Q: What surface of the target does this binder cover?

A: The target is a bacteriophage protein, and the 91-residue helical minibinder covers a largely nonpolar, proline-rich face of its helices and adjoining loops. Every structure and outcome here is computed, with none measured in an assay.

Q: The target sequence is: MTTVEMQDITFQIGKLPAKKQFHVSRRIAPIIPALLPIYVGLARGGSLMATLEQSPEILKPFAEALAGMPDDAVDYLIDTCMSVVKRQQGSGWANIWSPGGPMFDDIDLSLLLPLTVRVITVNLGPFISGLLTSQSSSPASQAQAG

The starting binder is: SEREIERRQLRFLKQHRPLIKPAWREFLEILEERGGDPAVTSAFRRFAELLTAYIDGDGDGDVAGGVSVDEIIEANRAFHRAWLAAALAAQ

Predicted starting complex, target first:
Amino acid sequence: MTTVEMQDITFQIGKLPAKKQFHVSRRIAPIIPALLPIYVGLARGGSLMATLEQSPEILKPFAEALAGMPDDAVDYLIDTCMSVVKRQQGSGWANIWSPGGPMFDDIDLSLLLPLTVRVITVNLGPFISGLLTSQSSSPASQAQAG
Amino acid sequence: SEREIERRQLRFLKQHRPLIKPAWREFLEILEERGGDPAVTSAFRRFAELLTAYIDGDGDGDVAGGVSVDEIIEANRAFHRAWLAAALAAQ
């Protein structure tokens, strides 16, 4: 579970089930090259929010790549990613998305894109970390996850 | 069509070359330095080389920089297959 603050709203980023991770990965495969600048920045210990504040144009290649995807692929990606996002409401958390779309009027493109990127990086980040640590050679790293 | 979608994506990548190409190079370096899965590393190197040649070339047709869109589609599929195989093994 990861929390992020955007535009004075606190969001909780959940985990996608493995089946949904597979389907999301299939749809973003053509645009992974456009995501790598963001991911590399985060892999070096950077904050997405700090990076966006200093270089807001870093989302532009991703946004344009997404706009070039088929509509049904974009709809699936957005709906699936947003389905695991909640926002803080008082002392609790509320879903921001339903099968019919956003549940709050203030979820516009300026929040939607960074949230989508965050869901992707949170859920695909362990994949990239696992690639970097070479999962084919080490049952011991699984044993140390306790 | 898959070709038309890929050509559109390649046009966007071309527009953002100064940001994108250094990130691809750095990602490859990270994979190599940290002992990333060899199949993933090899597939990404091939994919990035083809992407770079195409977007540095003239135009946005079926071939640019000596690289066809079909070659890029296949390299993308190979990278995605390797990536998913490694990710599933890590789960």

Binder Ala90, in helix 3, has no steady target contact. Would you expect A90H to help engagement?

A: No, it should hinder engagement relative to the start, which remains the incumbent. The mutant cannot be placed confidently on the target, so contacts offer no explanation.

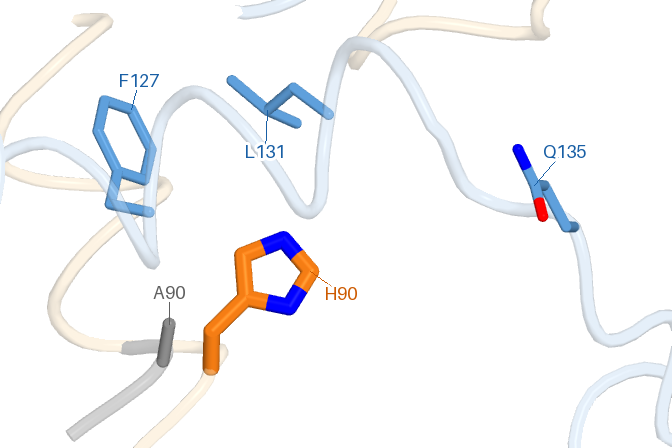
A90H is shown near target Phe127, Leu131 and Gln135, with the old side chain gray, the new one orange and target residues blue. In every panel, a dashed line is a polar contact in that particular model; a bond that most other predictions lack is treated as absent in the text.

Q: Binder Ala23, in helix 1, rests on target Pro37. Is binding preserved, improved or reduced following A23L?

A: Predicted binding is greatly reduced. No reliable pose emerges, but leucine may be too large for a spot where a methyl group already reaches the proline.

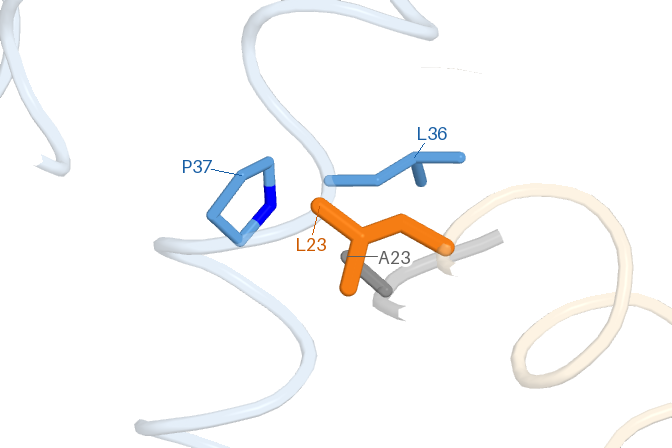
A23L is shown beside target Leu36 and Pro37.

Q: Binder Trp24 hydrogen-bonds to the backbone of target Pro33 and lies against Pro33 and Leu36. Binder Gly35 grazes target Leu131 and Leu132, and binder Phe44 meets target Leu36. Does W24L/G35Y/F44I hurt or help?

A: Neither, by prediction, so the incumbent stays. Binder Leu24 keeps only target Leu36, binder Tyr35 meets target Leu131, and binder Ile44 has no steady partner. Gains, including binder Phe79 against target Ile32, may offset the losses.

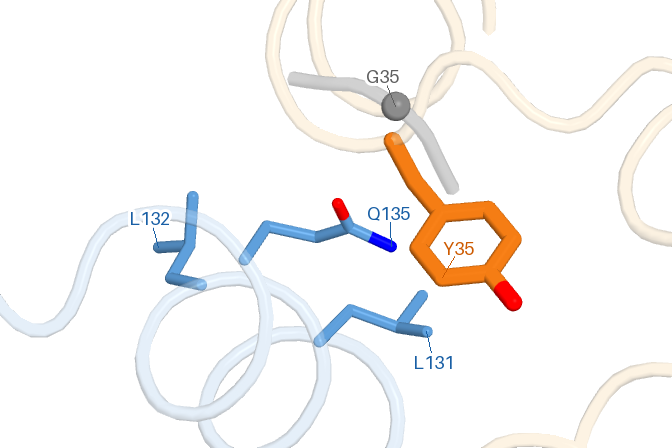
G35Y is shown with target Leu131, Leu132 and Gln135.

Q: Binder Gly36, in the loop after helix 1, only brushes target Leu131 and Leu132. Should G36A help engagement?

A: Yes, it is predicted to help, and this mutant becomes the incumbent. The alanine settles against target Leu131. Its methyl probably adds nonpolar contact and may also restrain the loop.

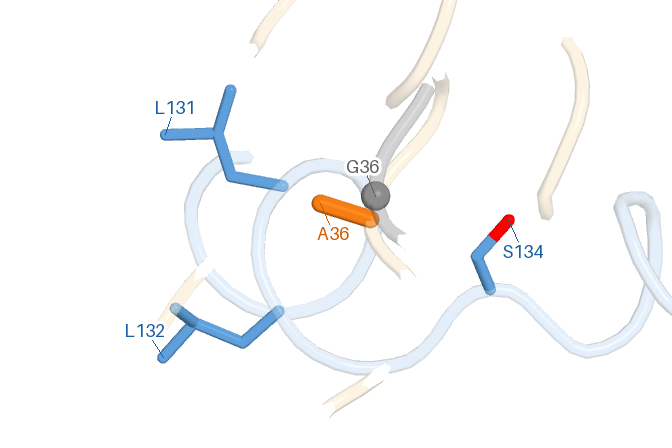
G36A is shown with target Leu131, Leu132 and Ser134.

Q: Binder Ile20 touches target Pro37 and Pro61, binder His80 target Arg26 and Ala29, and binder Ala87 target Phe127. How does binding fare following I20F/H80T/A87Y?

A: It is predicted to fall sharply. The pose shifts: binder Phe20 adds target Ala34, but binder Thr80 only skims target Ala29 and binder Tyr87 lacks steady contact. Binder Gln9 also loses its hydrogen bond to target Ala65. Added bulk may displace the binder, though no single mutation can be blamed.

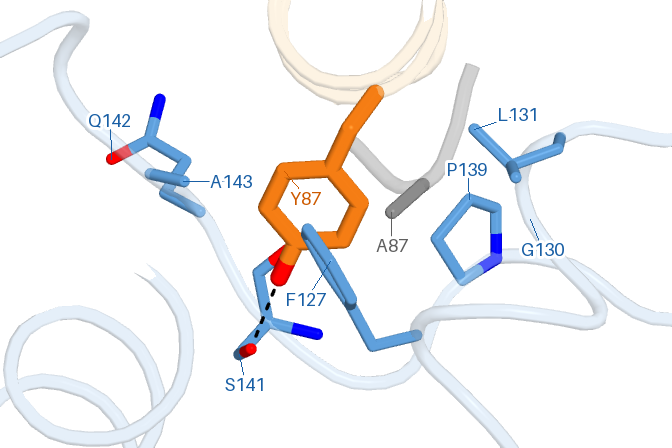
A87Y is shown with target residues including Phe127, Gly130 and Leu131.

Q: Binder Leu13, in helix 1, sits on target Pro33 and Ala34. Say whether L13D hurts or helps.

A: It hurts predicted binding badly. Aspartate scarcely reaches target Pro33, and new contacts elsewhere do not compensate. A carboxylate is probably costly to strip of water against this nonpolar patch.

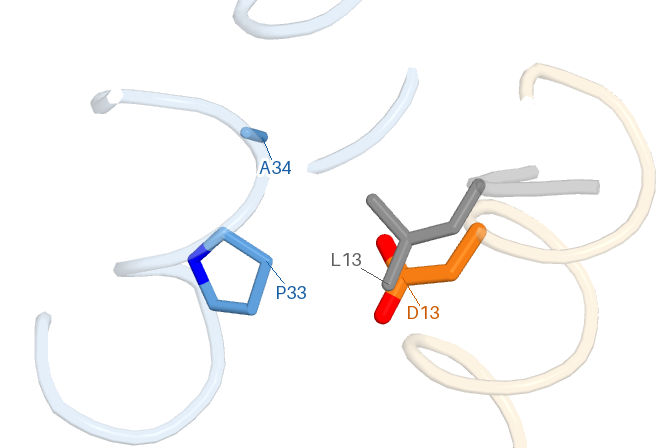
L13D is shown beside target Pro33 and Ala34.

Q: Binder Ile5, early in helix 1, contacts target Pro70. Would you expect I5W to help?

A: No, it should strongly hinder engagement. Tryptophan spreads over target Pro30, Ile31, Ala65, Gly68 and Met69, but binder Arg8 loses target Gly68, and binder Gln9 loses its bond to the backbone of target Ala65. The large ring may wedge its neighbors out of position.

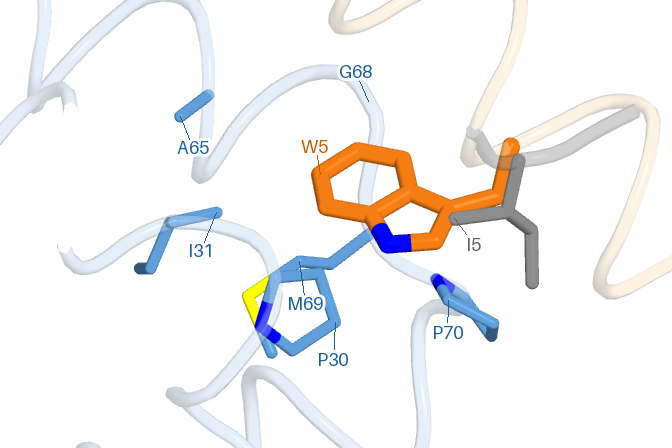
I5W is shown with target Pro30, Ile31, Ala65, Gly68, Met69 and Pro70.

Q: Binder Phe27, in helix 1, lies against target Leu36 and Tyr39. Is binding preserved, improved or reduced following F27A?

A: Reduced, in the prediction. Alanine touches target Leu131 instead, while binder Ala87 trades target Phe127 for Pro126. A methyl probably cannot fill the hydrophobic space that the ring occupies.

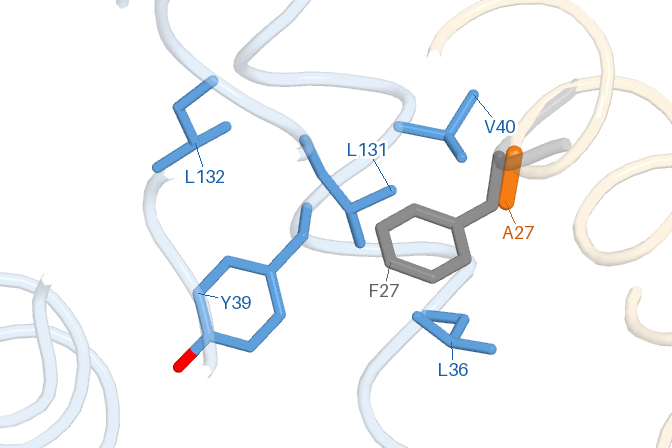
F27A is shown with target Leu36, Tyr39, Val40, Leu131 and Leu132.

Q: Binder Arg34 hydrogen-bonds to the backbone of target Ala43 and touches target Leu132. Binder Ala36 and Phe44 meet target Leu131 and Leu36, respectively. Does R34I/A36G/F44L hurt or help?

A: It is expected to hurt binding severely, and there is no trustworthy pose to interpret. Undoing the favorable alanine plausibly contributes, but the shares of the other mutations are unknown.

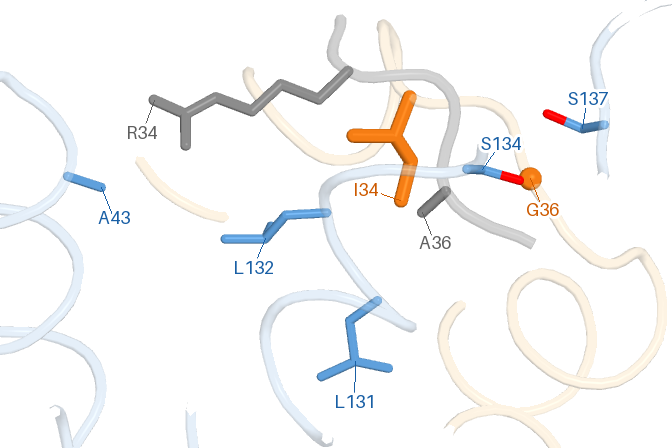
R34I and A36G are laid onto the incumbent's pose near target Ala43, Leu131 and Leu132.

Q: Binder Glu6 has no steady partner, binder Arg34 contacts target Ala43 and Leu132, and binder Ala87 touches target Phe127. Would E6W/R34Q/A87M help engagement?

A: Yes, it should, and all three mutations join G36A in the incumbent. Binder Trp6 meets target Pro30, binder Gln34 target Leu131, and binder Met87 target Gly125 and Pro126. Binder Ile5 also gains target Pro30 and Met69, and binder Trp83 gains target Leu124. Broader nonpolar coverage may explain the gain, but the credit belongs to the set.

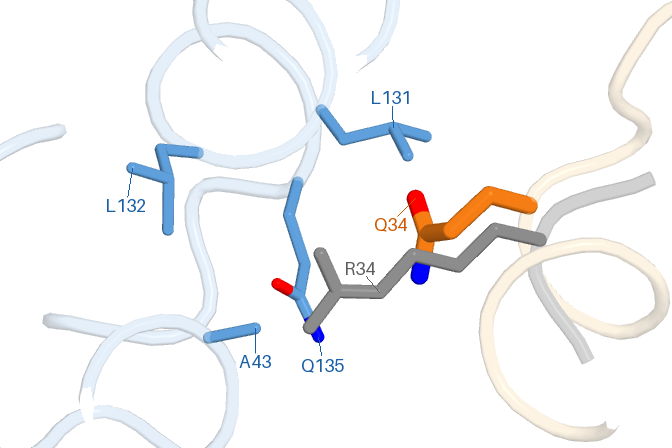
R34Q is shown with target Ala43, Leu131, Leu132 and Gln135.

Q: Binder Phe47, in helix 2, leans on target Pro33. What happens to binding following F47V?

A: Computed binding is reduced. Valine makes no lasting contact, probably because it is too short to reach the proline ring. Binder Ile5 also loses target Pro30, and binder Gln9 its hydrogen bond to target Ala65.

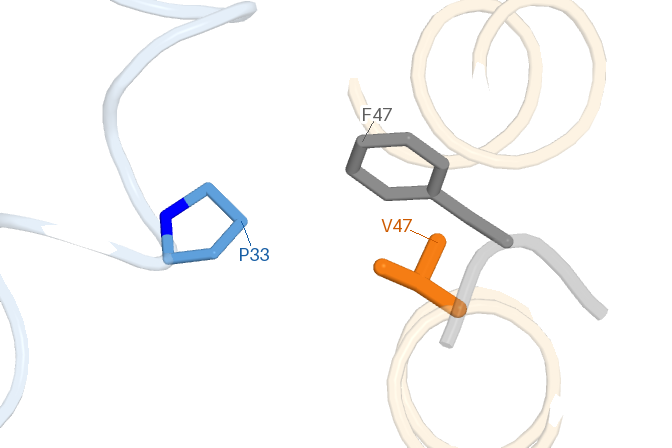
F47V is shown beside target Pro33.

Q: Binder Phe12, in helix 1, rests against target Glu64. Say whether F12I hurts or helps.

A: It helps predicted binding and is carried into the incumbent. Isoleucine keeps the same partner, and distant binder Ala90 gains target Leu132. A smaller side chain may seat the helix better, though the contacts do not clearly explain the improvement.

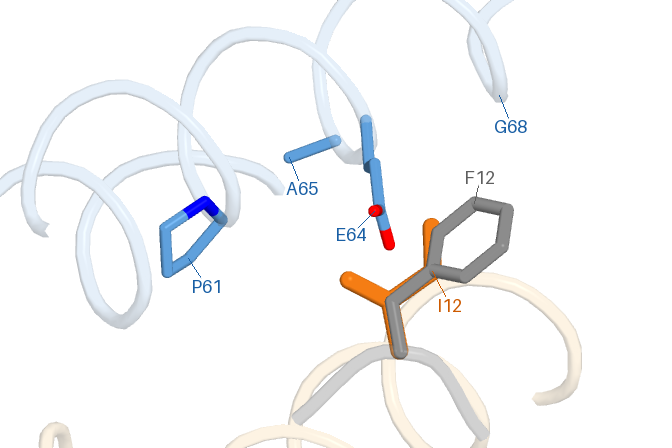
F12I is shown with target Pro61, Glu64, Ala65 and Gly68.

Q: Binder Leu19 contacts target Glu57, while binder Glu29 and Ala86 just graze target Arg44 and Leu132, respectively. Would you expect L19P/E29K/A86S to help?

A: No, it should hinder engagement greatly. Binder Pro19 and Lys29 only brush target Pro37 and Arg44, respectively, and binder Ser86 meets target Leu131. Binder Ile20 loses target Pro37. Proline may distort helix 1, and lysine may repel the arginine, but these effects are not separated.

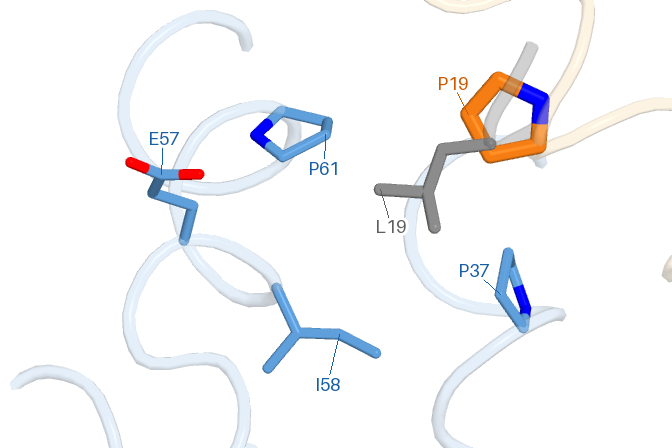
L19P is shown with target Pro37, Glu57, Ile58 and Pro61.

Q: Binder Trp6 covers target Pro30, binder Glu26 touches target Val40 and forms a salt bridge with target Arg44, and binder Ala86 skims target Leu132. Is binding preserved, improved or reduced following W6V/E26S/A86M?

A: Preserved, as modelled, and the incumbent stays. Binder Val6 has no steady contact, binder Ser26 keeps target Val40 without the salt bridge, and binder Met86 reaches target Phe127. Either the lost contacts matter little or methionine compensates.

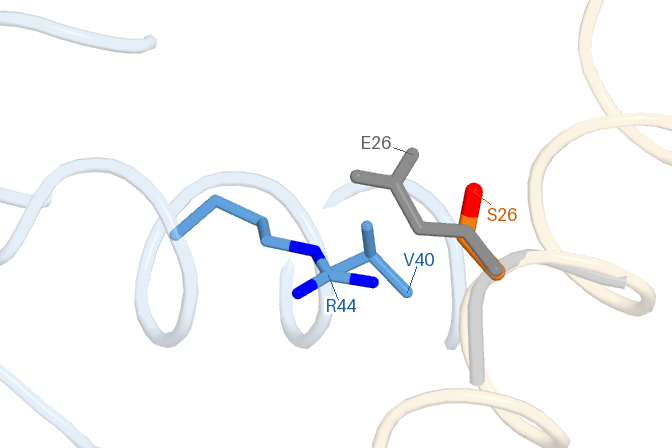
E26S is shown beside target Val40 and Arg44.

Q: Binder Gln9 touches target Pro30 and Ala65, hydrogen-bonding to the latter's backbone. Binder Trp83 lies on target Leu124 and Phe127, and binder Ala86 brushes target Leu132. Does Q9F/W83T/A86W hurt or help?

A: It hurts predicted binding a great deal. Binder Phe9 adds target Ile31 but cannot make the hydrogen bond. Binder Thr83 trades target Leu124 for Pro126, and binder Trp86 meets target Gly130. Losing both a polar anchor and a broad aromatic surface could be responsible, though neither is isolated.

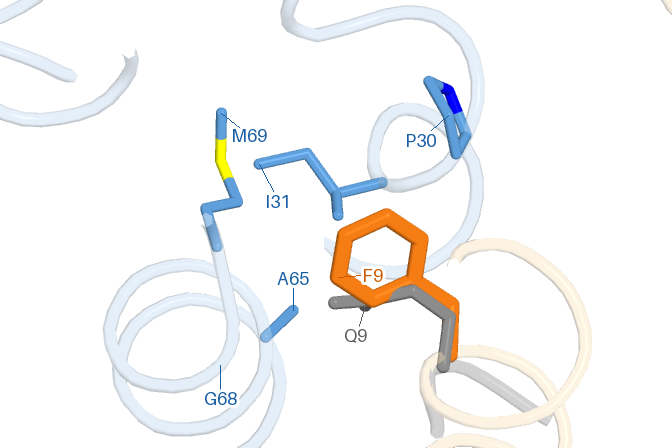
Q9F is shown with target Pro30, Ile31, Ala65, Gly68 and Met69.

Q: Binder Ile5 now contacts target Pro30, Met69 and Pro70. Should I5N help engagement?

A: No, predicted engagement seems unaffected, and the incumbent stays. Asparagine retains only target Pro70, while binder Asn76 gains a hydrogen bond to the backbone of target Ala29. This position seems to tolerate a small polar residue better than tryptophan's bulk, although the two mutants have different backgrounds.

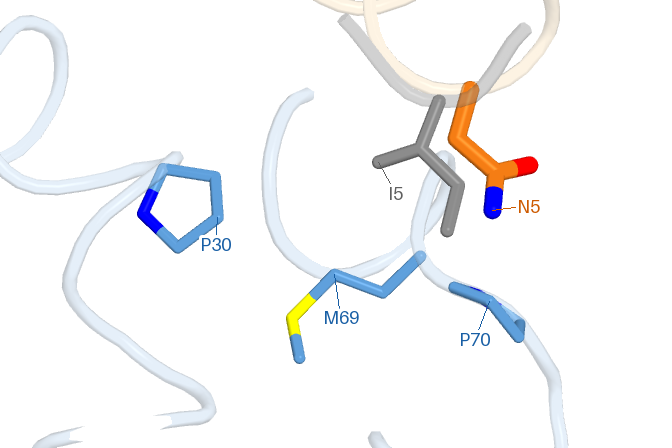
I5N is shown with target Pro30, Met69 and Pro70.

Q: Which design ranks best overall?

A: The one carrying E6W/F12I/R34Q/G36A/A87M. It has a confident modelled interface and is predicted to bind far better than the start.

Its sequence is: SEREIWRRQLRILKQHRPLIKPAWREFLEILEEQGADPAVTSAFRRFAELLTAYIDGDGDGDVAGGVSVDEIIEANRAFHRAWLAAMLAAQ

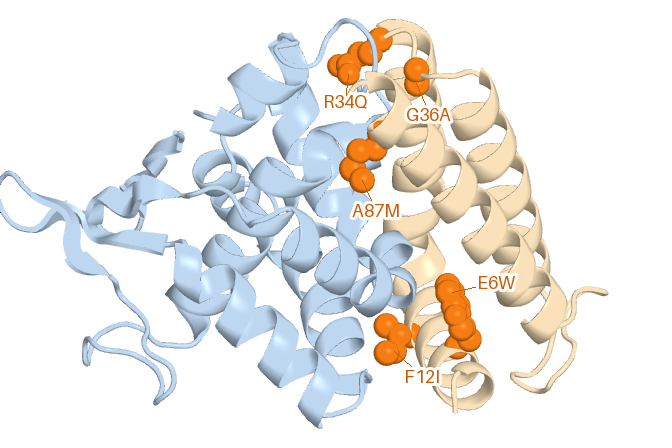
The whole final complex is shown with the target pale blue, the binder pale orange and side chains differing from the start as orange spheres.

Q: What does this target want from a binder?

A: The predictions favor hydrophobic cover over target Pro33, Ala34, Leu36 and Tyr39, supplied by binder Leu13 and the rings of binder Phe27 and Phe47. They favor alanine at binder position 23, facing target Pro37, alanine over glycine at binder position 36, and isoleucine over phenylalanine at binder position 12.

In the best model, binder Trp83 covers target Leu124 and Phe127, and binder Gln9 hydrogen-bonds to the backbone of target Ala65, a bond missing from several poorer mutants. Neither residue is varied alone, and binder Trp6, Gln34 and Met87 are supported only as a group. The salt bridge from binder Glu26 to target Arg44 appears replaceable.

The predictions argue against a negative charge at binder position 13, added bulk at 5 or 23, small side chains at 27 or 47, and probably proline within helix 1.